Redesigning an antibody Fv against a cold shock domain protein

The target was the cold shock domain-containing protein of Ferruginivarius sediminum: MREESFASAANDDGGQFASGTVKFYRADKGFGFVTPDDGSGDVYLPSKVLDALGIDRLQKGQRVKLRRRQGAKGPEVEDLRVLAS

The starting Fv, numbered sequentially along each chain, was: VH: EVQLQQSGPELVRPGASMKISCKASGYTFTNYFMNWVKQSHGKNLEWIGLIYPSANFISYNQKFKGKATLTVDKSSSTAYMELLSLTSEDSAVYYCARWDLDEDDENASEYWGQGTTLTVSS VL: QAVVTQESALTTSPGETVTLTCRSSTGALSDLFTVNWVQEKPDHLFTGLIGGKNKRNPGVPARFSGSLIGDKAALTITGAQTEDEAIYFCALRDPDYAVFGGGTKLTVL

All structures and binding changes here were predicted by computer, with nothing measured in the lab.

The first mutant, VH N56Y, probably ranked worse than the starting design. Both side chains at this CDR-H2 position only grazed target K73. Meanwhile, VH S54 lost its backbone hydrogen bond with target D42 and VH A55 stopped packing against that residue, so the ring may have unsettled the loop. The starting design was retained.

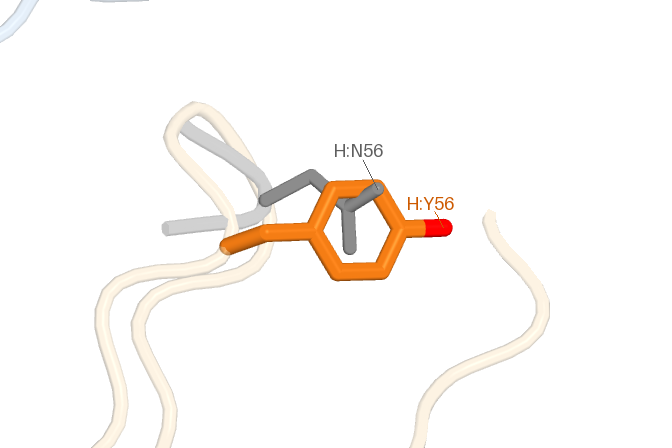
VH N56Y, with no target residue near enough to draw; close-ups show old side chains in gray, new ones in orange and target residues in blue. In every panel, a dashed line is a polar contact in that particular model; only those that persist from model to model count as bonds in the text.

VH F57W/VL L32R improved predicted binding and became the best design so far. In CDR-H2, the tryptophan kept the phenylalanine's contacts with target F33, Y44 and K73, and its larger ring also reached G74. In CDR-L1, the leucine had made no steady contact, whereas the arginine lay near the like charge of target R57. A salt bridge also appeared between VL D94 and target K29. Broader aromatic packing was a plausible benefit, but neither replacement was tested alone.

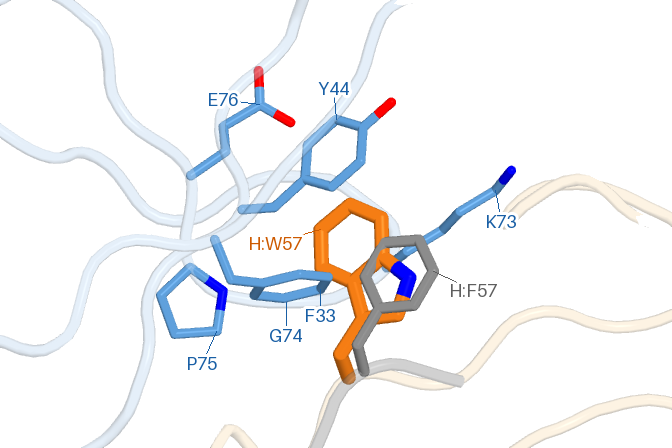
VH F57W beside target F33, Y44, K73 and G74.

VL P95I left predicted binding essentially unchanged and was not kept. At this CDR-L3 position, proline lay against target F31 and Y44, and isoleucine against F31 and F33. VH N31 gained a hydrogen bond to target K23, but overall the mutant seemed to trade one aromatic neighbor for another.

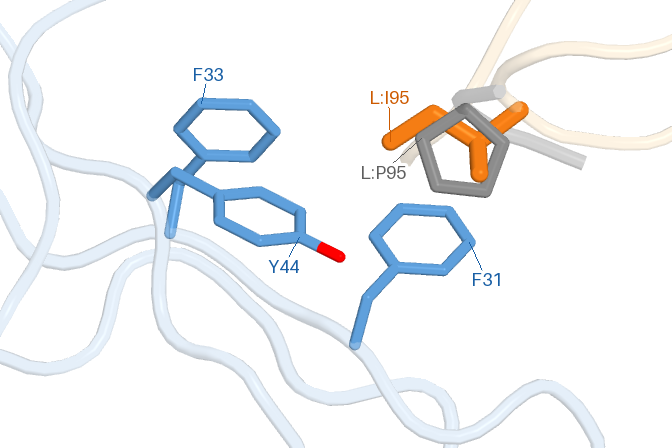
VL P95I with target F31, F33 and Y44.

VH D102V/E103D with VL D31T/R93F ranked better, and all four replacements were carried forward. In CDR-H3, V102 gave up the aspartate's salt bridge to target K60 but still packed against F24, a suitable partner for a nonpolar side chain. The shorter D103 only brushed target R26, losing the glutamate's packing and salt bridge there, but also its proximity to the like charge of D28.

VL position 31 made no steady contact before or after, and VL position 93 stayed at the fringe of target K29. The VL D94 salt bridge to K29 disappeared, while VH N31 and S54 gained hydrogen bonds to target K23, and S54 another to D42. These bonds may have outweighed the lost charge pairs, though no single replacement could be credited.

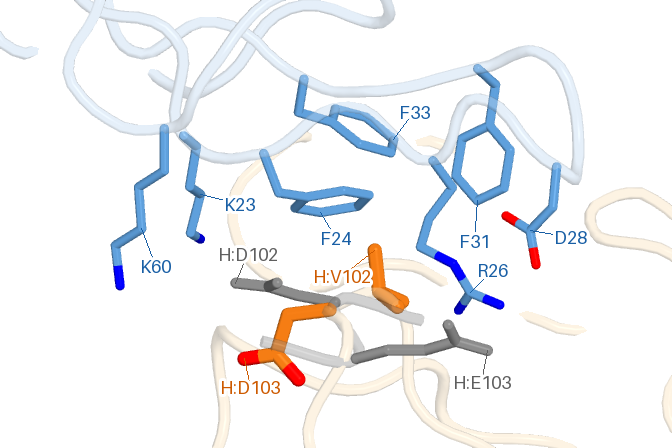
VH D102V/E103D near target F24, R26, D28 and K60.

Predicted binding fell sharply with VH N31S/S54D/A55I/D104E, which was discarded. In CDR-H1, S31 lost the asparagine's hydrogen bond to target K23. In CDR-H2, S54 had bonded to both K23 and D42, whereas D54 held only the D42 backbone and brought two negative charges together. I55 added target G41 and P75 to the alanine's contacts with F33 and D42, and E104 in CDR-H3 newly reached R26.

Elsewhere, VH W57 came off target F33, VL R32 lost a backbone hydrogen bond to K29, and VL D96 stopped packing against K73. Disruption around target K23 and D42 was a likely cause, although the four effects could not be separated.

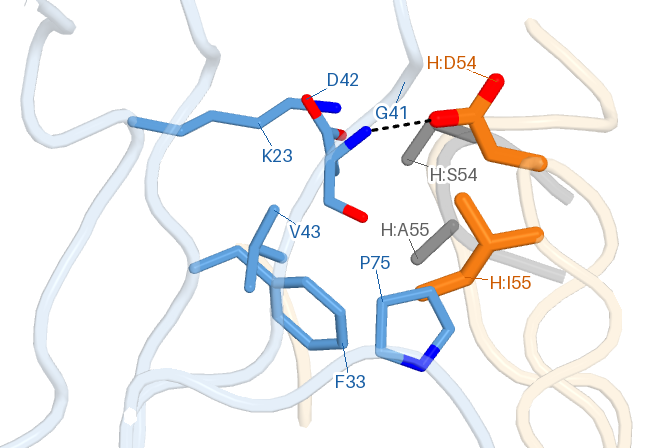
VH S54D/A55I among target K23, F33, G41, D42 and P75.

VL P95I was then tried on the updated background, where it ranked better and was adopted. Here the proline touched only target F31, while isoleucine reached both F31 and Y44. The branched hydrocarbon now added an aromatic neighbor instead of exchanging one, which may explain why the same replacement fared differently.

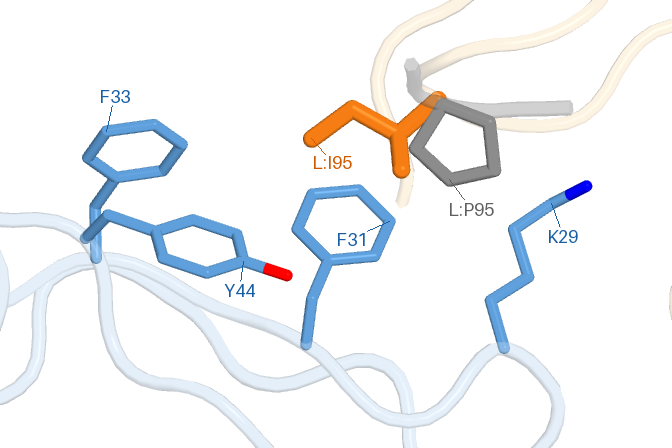
VL P95I alongside target K29, F31, F33 and Y44.

VH Y52I ranked far worse than the best design so far and was dropped. This CDR-H2 tyrosine both packed against target F33 and hydrogen-bonded to K23. Isoleucine preserved the packing but had no polar group for the lysine. VH N31 also lost its bond to K23, and VH W57 its contact with target F33, suggesting that the tyrosine supported its neighbors.

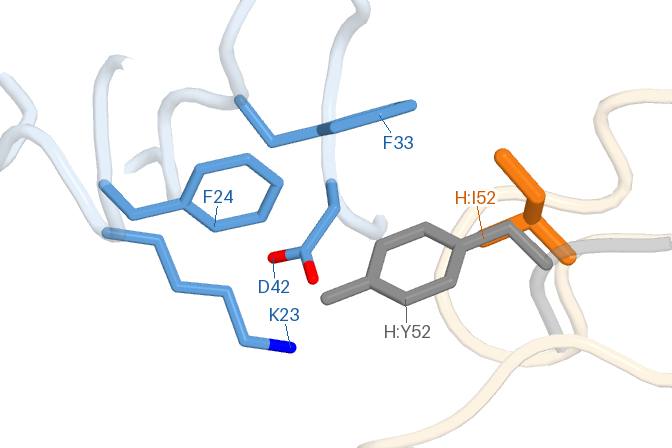
VH Y52I with target K23, F24, F33 and D42.

VL K55R made no appreciable difference to predicted binding, so lysine stayed. Neither residue at this CDR-L2 position contacted the target steadily, and the positive charge was conserved.

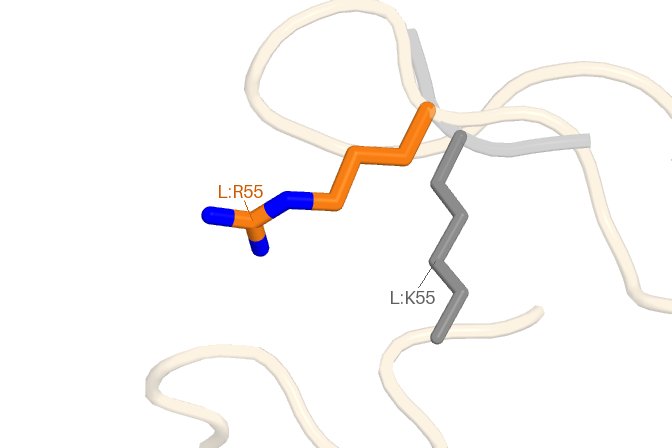
VL K55R, with no target residue close enough to appear.

With VH D103E, predicted binding was again about the same, and aspartate was retained. It had rested against target F24, whereas the longer glutamate found no steady partner. That contact apparently contributed little.

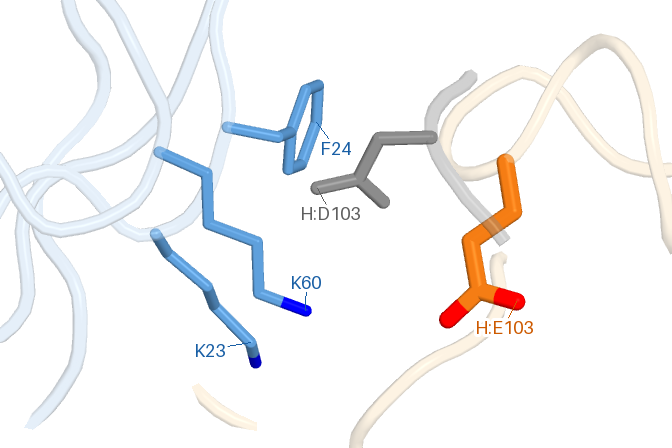
VH D103E near target K23, F24 and K60.

VL T31V ranked level with the best design so far and was not adopted. The CDR-L1 threonine only skimmed target D28, and the similarly shaped valine made no steady contact, so the hydroxyl seemed dispensable.

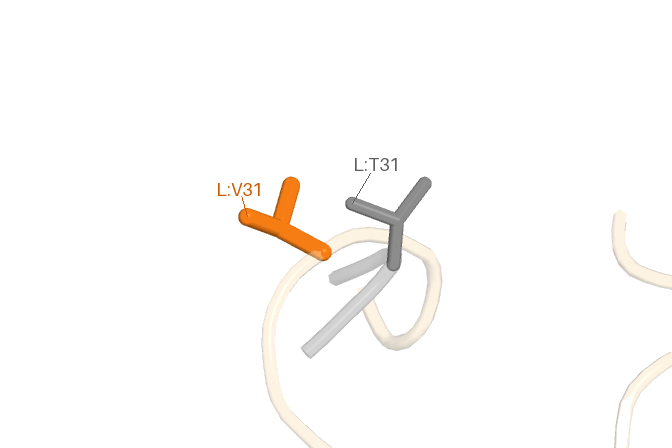
VL T31V, with no target residue within drawing range.

VH F33L/D103Y reduced predicted binding and was set aside. The CDR-H1 phenylalanine had packed against target F31 and F33, but leucine held neither. At VH position 103, the aspartate's contact with target F24 gave way to a glancing tyrosine contact with R26. VH S54 also lost a hydrogen bond to target D42. Since the F24 contact had been expendable in VH D103E, lost aromatic packing was the likelier cause, though the tyrosine could have contributed.

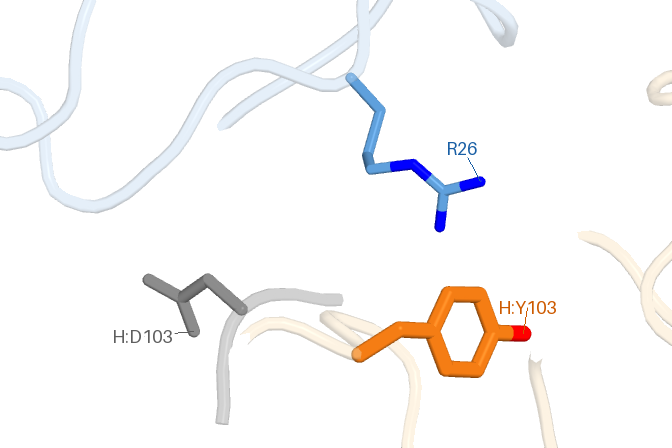
VH D103Y near target R26, with the old binder laid onto the new pose.

The mutant VL D96P improved predicted binding and became the best design so far. In CDR-L3, the aspartate's salt bridge to target K73 was exchanged for proline packing against the same lysine, whose long side chain offers a nonpolar surface. VL T31 and VL F33 also gained backbone hydrogen bonds to target K29. Proline may have stiffened its loop in a shape that seated neighboring CDR-L1 more favorably.

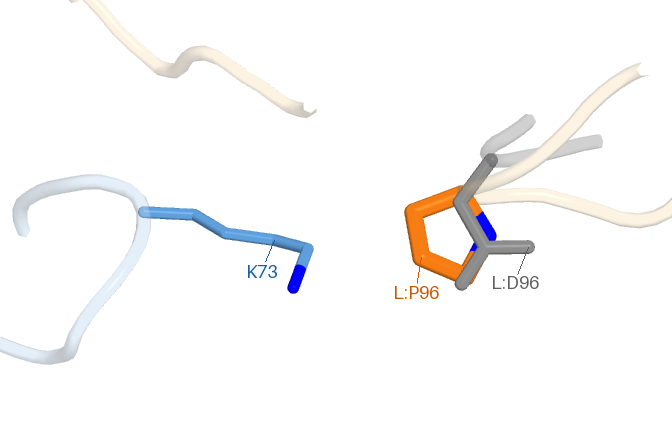
VL D96P beside target K73.

For VH Y52V, predicted binding was greatly reduced, and tyrosine stayed. Like isoleucine, valine still touched target F33 but could not hydrogen-bond to K23. VL T31 also lost its backbone bond to target K29. Nonpolar packing alone again appeared insufficient here.

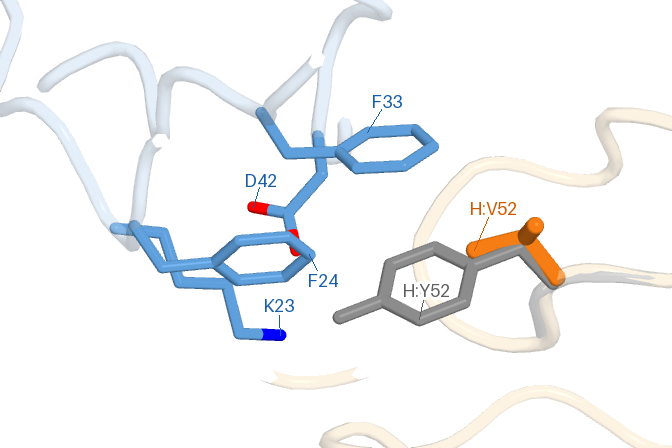
VH Y52V with target K23, F24, F33 and D42.

VH I58T ranked worse and was not kept. Both residues made the same backbone-to-backbone hydrogen bond from CDR-H2 to target K73, so the contacts did not explain the decline.

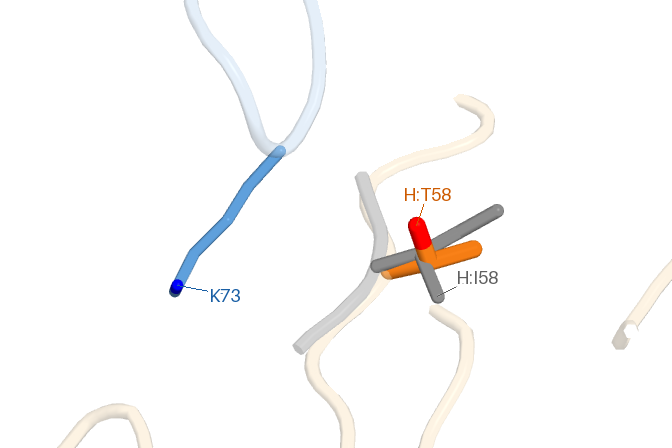
VH I58T next to target K73.

Predicted binding was reduced by VL Y97R, which was also left out. The CDR-L3 tyrosine hydrogen-bonded to target K73, while arginine made no steady contact. A positive side chain was presumably a poor partner for the lysine.

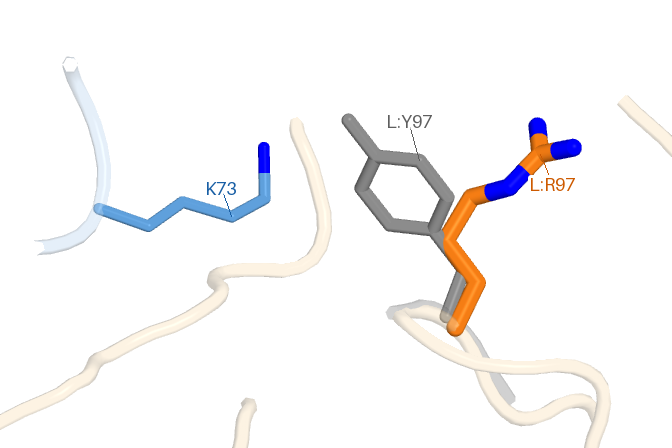
VL Y97R near target K73.

VH Y52D ranked far worse and was rejected. The tyrosine had engaged target K23 and F33, but with aspartate the model could not place the antibody reliably, so no new contacts could be read. Together with the isoleucine and valine mutants, this suggested a need for tyrosine's combination of reach, ring and hydroxyl.

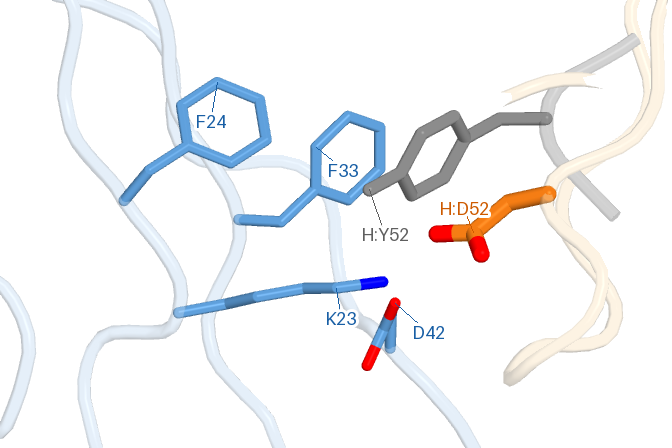
VH Y52D with target K23, F24, F33 and D42.

The best design overall carried VH F57W/D102V/E103D and VL D31T/L32R/R93F/P95I/D96P. It ranked far better than the start and had a confidently predicted interface.

Its sequence was: VH: EVQLQQSGPELVRPGASMKISCKASGYTFTNYFMNWVKQSHGKNLEWIGLIYPSANWISYNQKFKGKATLTVDKSSSTAYMELLSLTSEDSAVYYCARWDLVDDDENASEYWGQGTTLTVSS VL: QAVVTQESALTTSPGETVTLTCRSSTGALSTRFTVNWVQEKPDHLFTGLIGGKNKRNPGVPARFSGSLIGDKAALTITGAQTEDEAIYFCALFDIPYAVFGGGTKLTVL

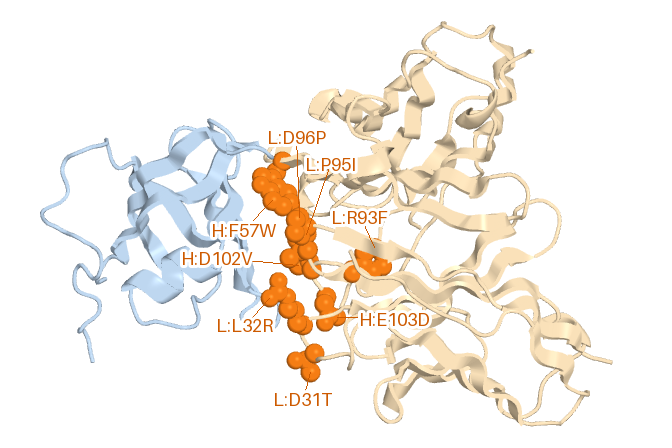
The final complex, with the target in pale blue, the binder in pale orange and side chains that differ from the start as orange spheres.

Taken together, the predictions favored covering the target's aromatic residues F24, F31, F33 and Y44 with aromatic or branched nonpolar side chains, here VH F33, W57 and V102 and VL I95. At the edge of that patch, target K23 and D42 were best served by neutral hydrogen-bonding partners: VH N31, S54 and especially Y52, the only residue tried there that engaged both K23 and F33. Target K73 suited packing from VH W57 and VL P96, plus hydrogen bonds from VL Y97 and the VH I58 backbone. Target K29 and R26 were held mainly through backbone hydrogen bonds with CDR-L1 and CDR-H3, respectively.

The predictions argued against replacing VH Y52, VH I58 or VL Y97 with the residues tried, and probably against a bulky ring at VH position 56. Mutants that put an acid beside target D42 or removed the VH F33 ring also ranked lower, though both carried other replacements. Salt bridges were not worth preserving for their own sake, as several were lost while predicted binding improved.